# Reading the surface of a Holliday junction resolvase

A tryptophan sits on one strand of our target, a Holliday junction resolvase from Burkholderiales. The site around it takes in neighbouring strands, a loop and a stretch of helix, and our starting design is an 87-residue minibinder. Every structure and effect here is a prediction, and none comes from a binding measurement.

Target sequence: MAGLSRNKGKAGERELARLLADLTGHDVRRRVRQHDGDDDLVGVPGWSIEAKRYKAAPPALVAQWWGQAVEQSRRTNALPALFYRADRADWRVVWPAGLHQSPRPQPLPPGFVDTLTGDPLTWWRMVRGLAAT

Starting binder: MRYFIRIRVRAKGYDPDKAEELAKKVLKEFKKKKGYKEDFANALGVPFPDPEDPDKVIFTVIILAPSLSEEDAVELAELVLKALKKL

A model of the two together, with the target as the first chain:
């Protein structure tokens, strides 16, 4: 039981790392050291990547996962991006709204109500080239 | 310069999968109708209760379409809004 759940998450992270490497052109890898149950992807400059691969992704759970992504992003002084995938669905991304605005909205990173969601290609097209600060 | 179209939607409900799918369908059809080569994209904001109508929510749709003319951007925004109001 625990082995199957861990394998789905591990396989999901490998899938996402390949997707992000292809999408961004960066060398994206799974982090060697992780906290319990949380896997990080590293290699996208300025971004802290949180990945969740679960059977379902109801809105309340996505909001909780965003909180985890924010907490992780503070450890690395990077912007949080939450990638999640439910069974029979494609990857979806949650990220801070308003990064292209001047001045940027405060506080950063924002609470869930001030986020955008979309597919990985849309996320990257909107954020690539933005300063991490 | 990137071109973002910002649409504010007032609707009786919010289904992010259905909203994203409907928006993408409108974007794809508009691209073909007008002859654009660029694929357009969309992202959704998180819904919040409409302070003026307790039966409704408000959410934002952002459209990424840097090649659009201003006239076509207005038309596209109206089409997306019309489609999403039917949610």
């Amino acid at each position: 039981m625990a082995g199957l759940s861990r394998n789905k998450g591990k396989a999901g992270e490998r899938e996402l790392a390949r997707l992000l490497a292809d999408l961004t052109g960066h060398d994206v890898r799974r982090r060697v050291r992780q906290h319990d149950g949380d896997d990080d992807l590293v290699g996208v400059p300025g971004w802290s990547i949180e990945a969740k691969r679960y059977k379902a992704a109801p809105p309340a759970l996505v909001a909780q996962w965003w909180g985890q992504a924010v907490e992780q992003s503070r450890r690395t002084n990077a912007l949080p991006a939450l990638f999640y995938r439910a069974d029979r669905a494609d990857w979806r991304v949650v990220w801070p709204a308003g990064l292209h605005q001047s001045p940027r909205p405060q506080p950063l990173p924002p609470g869930f109500v001030d986020t955008l969601t979309g597919d990985p290609l849309t996320w990257w097209r909107m954020v690539r080239g933005l300063a991490a600060t | 310069m990137r071109y973002f179209i910002r649409i504010r939607v007032r609707a009786k409900g919010y289904d992010p999968d259905k909203a994203e799918e409907l928006a993408k369908k409108v974007l794809k059809e508009f691209k073909k109708k007008k002859g654009y080569k660029e694929d357009f994209a969309n992202a959704l904001g998180v819904p919040f209760p409409d302070p003026e109508d307790p039966d409704k929510v408000i959410f934002t749709v952002i459209i990424l379409a840097p090649s659009l003319s201003e006239e076509d951007a207005v038309e596209l925004a109206e089409l997306v809004l019309k489609a999403l109001k039917k949610l």

In what follows, residues numbered up to 64 are the binder's, and those from 84 upward are the target's. Each mutant is made from, and compared with, the best design so far, which we call the working design.

## 1. A43F

Q: How would you summarise the predicted effect of A43F on binding?

A: Greatly reduced binding. A43, on the binder's second strand, rests against target W95 and L116, but with phenylalanine the complex can no longer be modelled reliably. The ring is probably too large for a space that suits a methyl group.

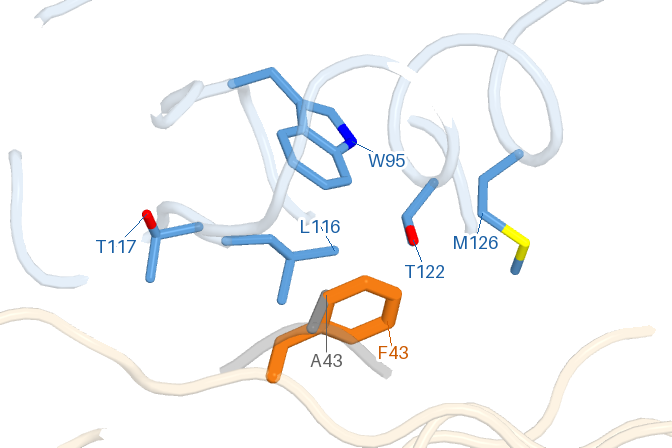
A43F near target W95, L116 and M126, with the old side chain gray, the new one orange and target residues blue. In every panel, a dashed line is a polar contact in that particular model; the discussion ignores those that don't recur across predictions.

## 2. F4A/P16I/N42Y

Q: If F4A/P16I/N42Y were built, would we expect it to beat the working design?

A: Most likely, yes, and it becomes the working design. In the first helix, P16 only grazed target R92, whereas I16 lies against R92 and T117, plausibly covering their nonpolar portions. On the second strand, Y42 gains a backbone hydrogen bond to T122. The loop substitution F4A gives up contact with H100 and M126. Binder K24 loses its salt bridge to target D119, while E20 sheds an unfavourable approach to that same acid. We cannot yet divide the credit.

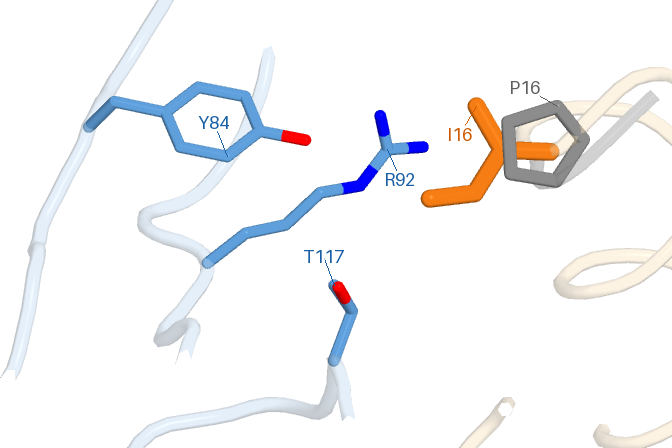
P16I beside target Y84, R92 and T117.

## 3. I16R/D17G/L44Y

Q: Is I16R/D17G/L44Y predicted to be good or bad for binding?

A: Very bad, and no dependable placement emerges. I16R puts a positive charge beside target R92, and D17G removes a salt bridge to it. L44Y alters a strand residue whose backbone pairs with T117. Any of these could contribute.

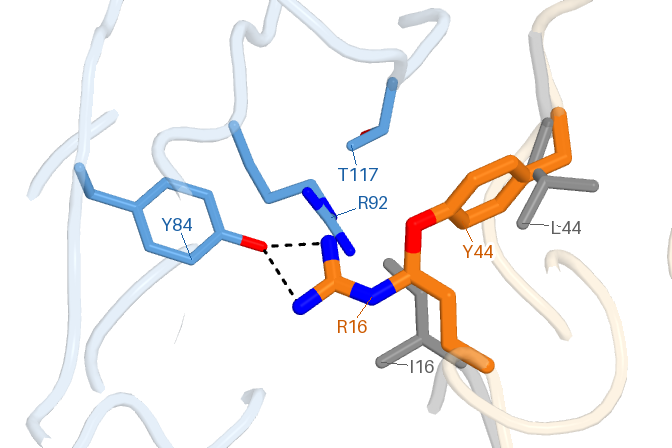
L44Y and I16R with target Y84, R92 and T117.

## 4. Y42N/A43H/L44N

Q: Is predicted binding lower or higher after Y42N/A43H/L44N?

A: Much lower, again without a trustworthy complex. These consecutive strand positions had supplied the hydrogen bond to target T122, the fit against W95 and L116, and the pairing with T117. Histidine may crowd position 43 as phenylalanine seemed to, though its effect is not isolated.

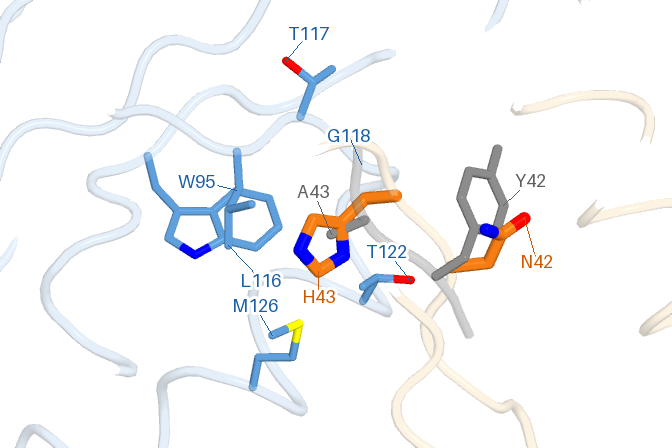
A43H and Y42N, laid onto the earlier design's pose, near target W95, L116 and T122.

## 5. A41P/V46Q

Q: In brief, what is A41P/V46Q predicted to do to binding?

A: Enhance it, so both substitutions are carried forward. In the loop after the second strand, Q46 keeps valine's contact with target F112 and V113. It adds hydrogen bonds to T115 and T117, along with backbone pairing to T115; an amide is a natural partner for threonine hydroxyls. P41 extends alanine's contact with T122 to R125, and binder L64 settles against M126. The gain comes even though binder E38 and D39 lose their polar links to R125.

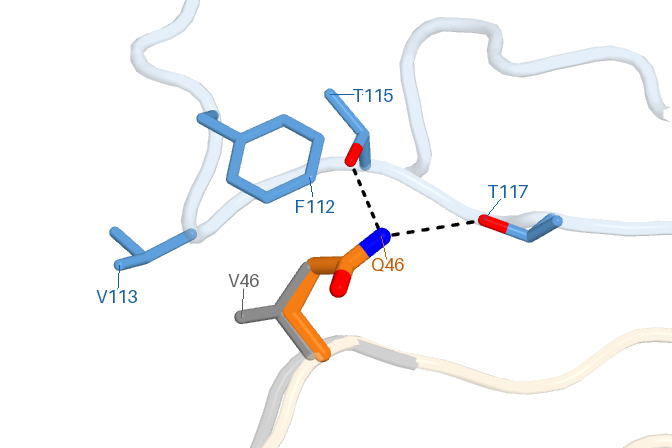
V46Q among target F112, V113, T115 and T117.

## 6. R6Q/G45N

Q: Would a binder carrying R6Q/G45N be expected to outdo the working design?

A: Probably not; it would fall far short. Position 6, on the first strand, loses a faint touch on target H100, and N45 skims T115 and L116 just as glycine did. Binder D39 gains contact with L121, but Q46 loses its backbone bond to T115. Perhaps glycine permits a local shape that this pairing needs.

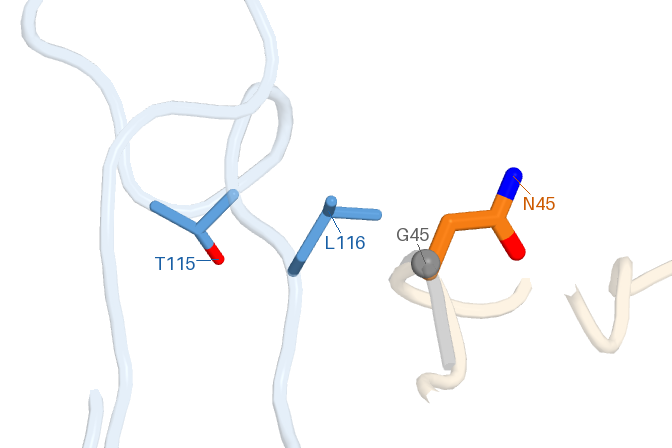
G45N next to target T115 and L116.

## 7. D39Y/P41D/L44D

Q: Good or bad for predicted binding: D39Y/P41D/L44D?

A: Very bad, with the binder's position left uncertain. D39, in a loop, had no lasting target contact. P41 lay against target T122 and R125, and L44 paired with T117. Aspartate is costly to bury and a poor strand former, so either new acid could be responsible.

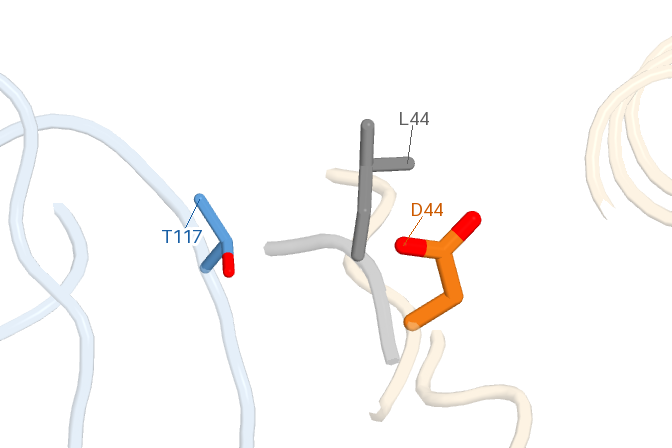
L44D opposite target T117.

## 8. R6D/E20Q/L44M

Q: Does R6D/E20Q/L44M raise or lower the modelled binding?

A: It lowers it. In the first helix, E20Q turns a salt bridge with target R92 into a hydrogen bond from a neutral side chain, a plausible cost. D6 no longer brushes H100. M44 preserves the backbone pairing with T117, and P41 gains L121, but the combination still falls short.

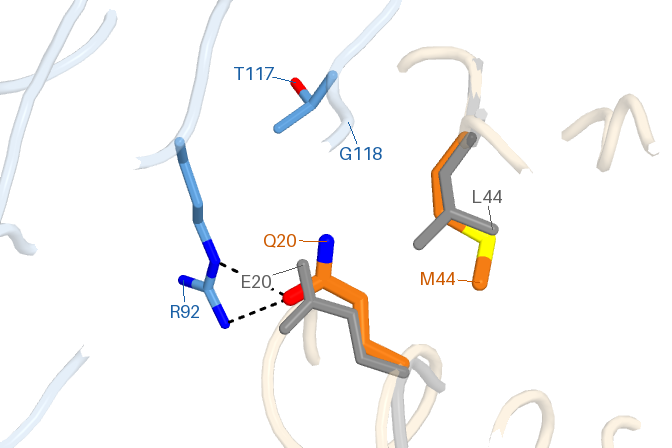
L44M and E20Q with target R92, T117 and G118.

## 9. Q46R

Q: What is the predicted consequence of Q46R for binding?

A: A large reduction. Arginine still lies against target F112 and V113, but the hydrogen bonds to T115 and T117 disappear, backbone pairing included. A new contact between binder P41 and target L121 does not compensate. Glutamine's length and amide group appear to matter.

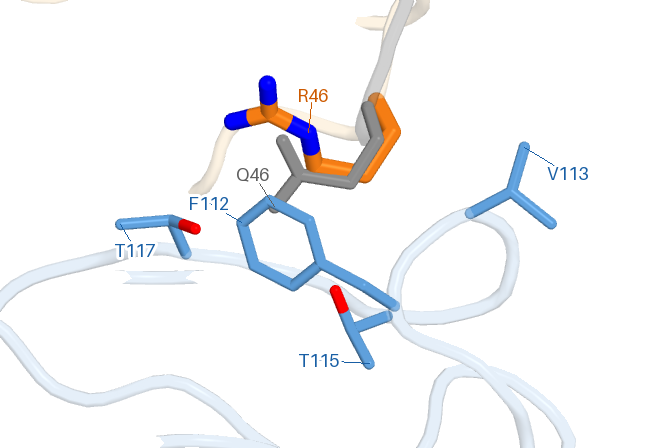
Q46R among target F112, V113, T115 and T117.

## 10. I16N

Q: Suppose we built I16N: should it bind better than the working design?

A: Probably not; it is predicted to fall well behind. Asparagine makes only glancing contact with target R92 and T117, where isoleucine fitted closely. This lone substitution suggests that a nonpolar side chain is useful here, even beside a charged residue.

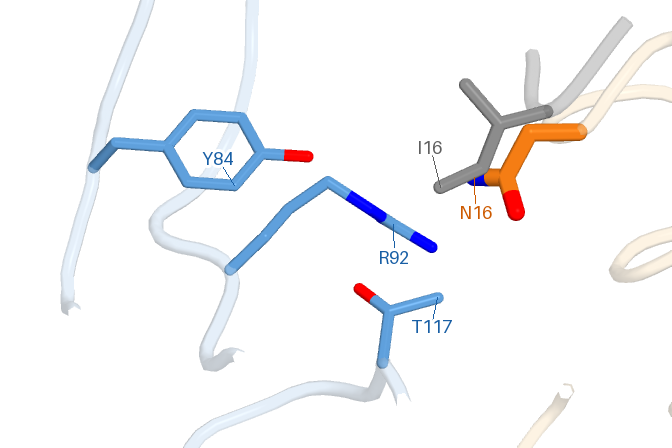
I16N facing target Y84, R92 and T117.

## 11. M1N

Q: Is M1N expected to be good or bad for binding?

A: Neither. The binder's first residue only brushes target M126, and asparagine makes no steady contact, so there seems little to lose. The working design keeps M1.

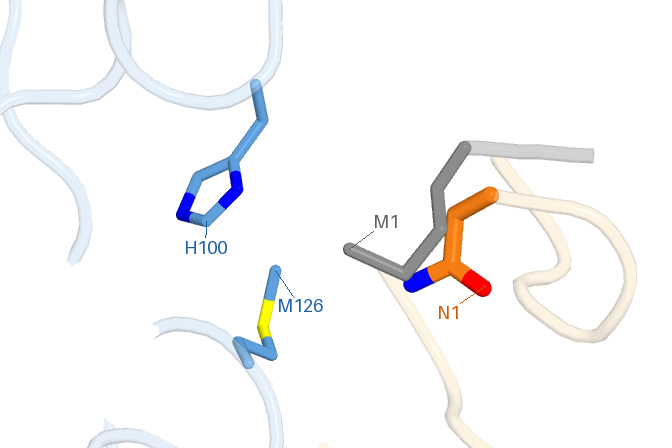
M1N near target H100 and M126.

## 12. E20K/Y42L

Q: After E20K/Y42L, is computed binding lower or higher?

A: Far lower. Reversing the charge at position 20 removes its salt bridge to target R92. L42 loses the backbone hydrogen bond to T122, and P41 slips off that residue too. Salt bridges form elsewhere, from binder K24 to target D119 and from binder D39 to target R125, yet they do not rescue the mutant.

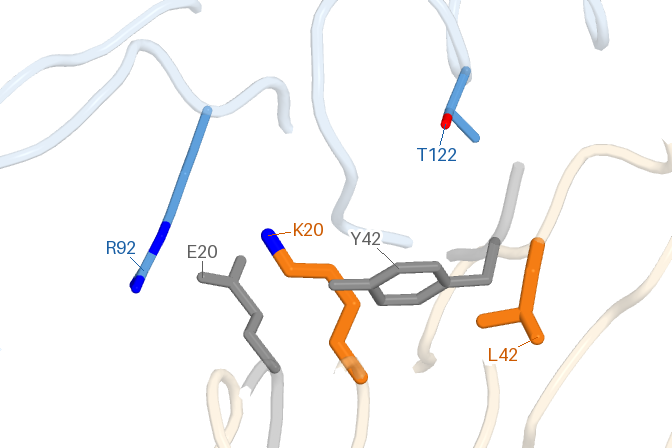
Y42L and E20K with target R92 and T122.

## 13. I16A

Q: How would you sum up the modelled effect of I16A on binding?

A: Sharply reduced binding. Alanine scarcely reaches target R92 and loses T117. The changes spread: Q46 drops its hydrogen bond to T117, P41 trades T122 for M126, A43 also meets M126, and D39 forms a salt bridge with R125. Position 16 seems to need bulk as well as nonpolar character, perhaps to hold the binder in place.

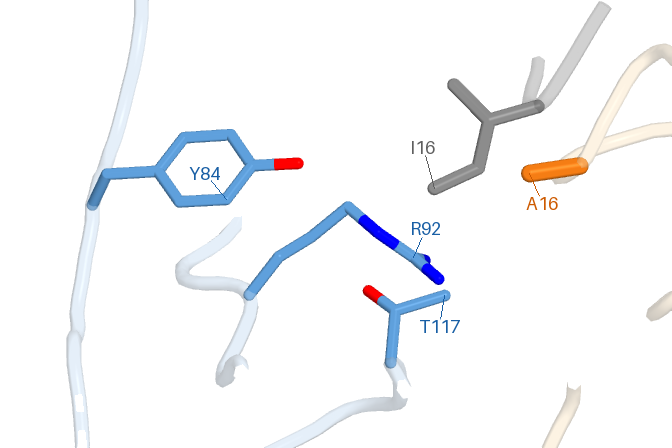
I16A facing target Y84, R92 and T117.

## 14. R6Y/L44F

Q: Would R6Y/L44F be predicted to bind better than the working design?

A: Probably not; it would fall short. Y6 grazes target H100 as arginine did, and F44 keeps the backbone bond to T117. The contacts do not explain this loss.

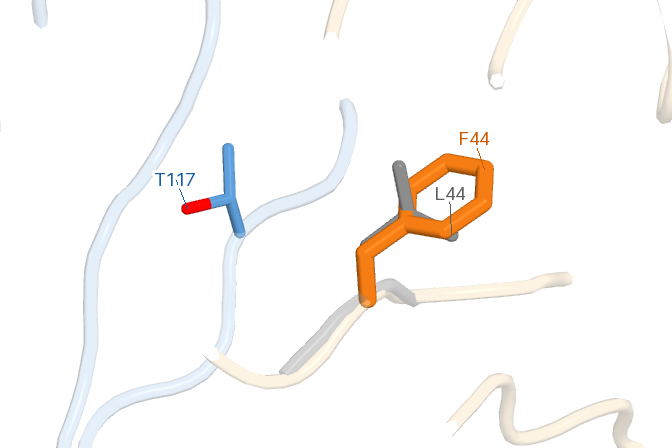
L44F opposite target T117.

## 15. Q46Y

Q: Good or bad for modelled binding: Q46Y?

A: Very bad. Tyrosine retains the contact with target F112 and V113, and even the backbone pairing with T115, but loses glutamine's other hydrogen bonds to T115 and T117. Together with Q46R, this points to those bonds as the reason glutamine suits the position.

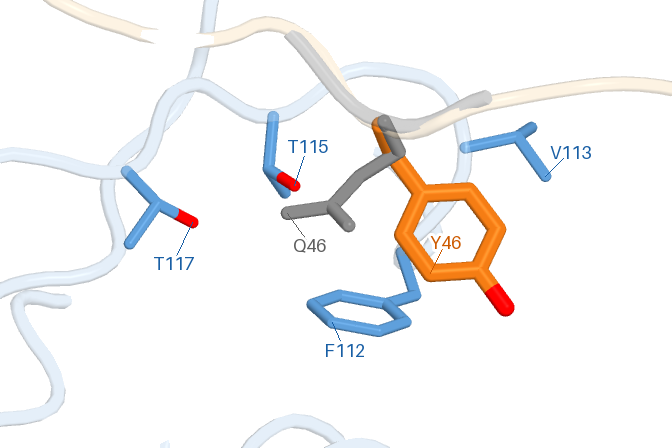
Q46Y among target F112, V113, T115 and T117.

## 16. L44Y

Q: Do we expect lower or higher binding after L44Y alone?

A: Much lower. Y44 still pairs with target T117, but nearby Q46 loses its backbone bond to T115. The larger side chain may disturb how the strand sits. A residue that binds through its backbone is evidently not always free to vary.

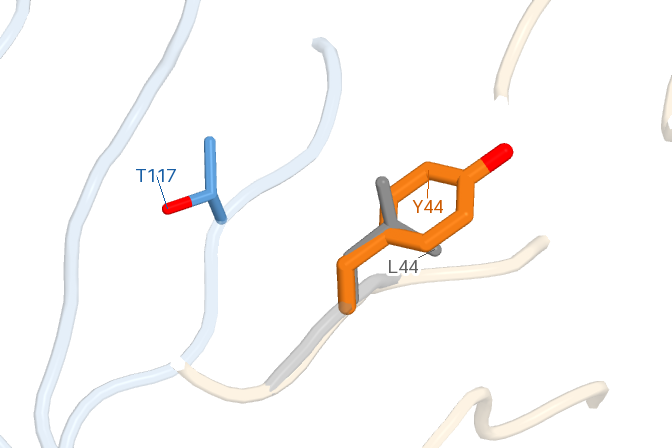
L44Y opposite target T117.

## 17. R6L/Y42K/L64D

Q: What, in summary, should R6L/Y42K/L64D do to binding?

A: Predicted binding drops steeply, and the binder adopts a different pose. L6 now meets target F112, while K42 loses the link to T122. On the third strand, L64D replaces a nonpolar partner of M126 with a charge and loses that contact. This mismatch may help drive the shift.

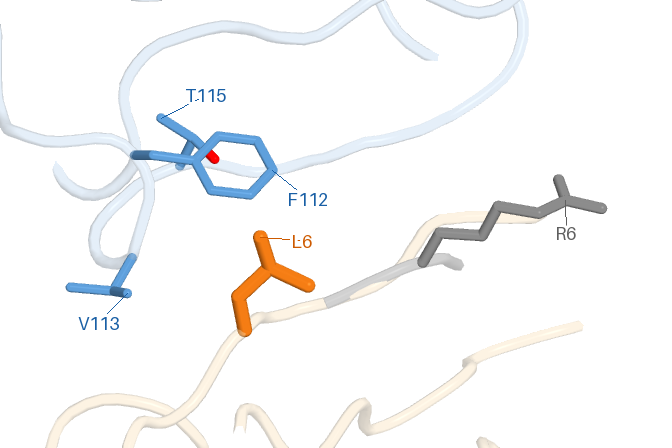
R6L with target F112, V113 and T115, the old binder laid onto the new pose.

## 18. P41L

Q: If P41L were made, would we expect it to beat the working design?

A: Most likely, yes, and the substitution is kept. Leucine holds proline's contacts with target T122 and R125 and adds L121. Its longer nonpolar side chain probably covers this face of the target helix more fully.

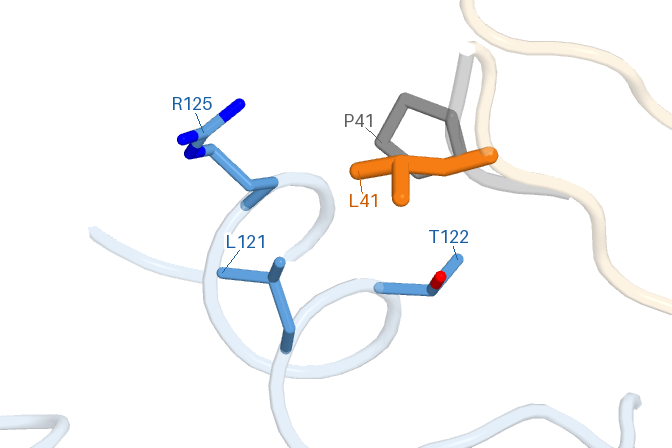
P41L against target L121, T122 and R125.

## What this target wants

The best design overall carries F4A/P16I/A41L/N42Y/V46Q relative to the start. It is predicted to bind far better than the starting design, and its interface is modelled with confidence.

Final binder: MRYAIRIRVRAKGYDIDKAEELAKKVLKEFKKKKGYKEDFLYALGQPFPDPEDPDKVIFTVIILAPSLSEEDAVELAELVLKALKKL

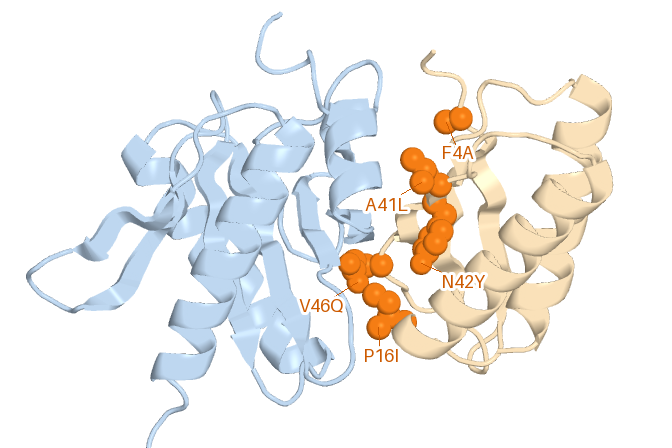
The whole final complex, target pale blue and binder pale orange, with side chains that differ from the start as orange spheres.

The predictions favor an interface built around the binder's second strand, with the backbone of L44 paired to target T117. Leucine at 41 covers L121, T122 and R125, and a small alanine at 43 fits against W95. Just beyond the strand, glutamine at 46 lies on F112 and V113 while hydrogen bonding to T115 and T117. On the third strand, nonpolar I62 meets L116 and M126, and L64 also meets M126.

In the first helix, the predictions favor a bulky nonpolar residue at 16, against target R92 and T117. The acids D17 and E20 form salt bridges with R92 and look worth keeping, although neither was changed alone. The same caution applies to G45 and Y42.

The predictions argue against a large ring at 43, a tiny or polar residue at 16, tyrosine at 44, and arginine or tyrosine at 46. Combined substitutions also cast doubt on positive charge facing R92 and on acids at 41, 44 or 64. Extra salt bridges to D119 or R125 did not make up for disturbing the central contacts.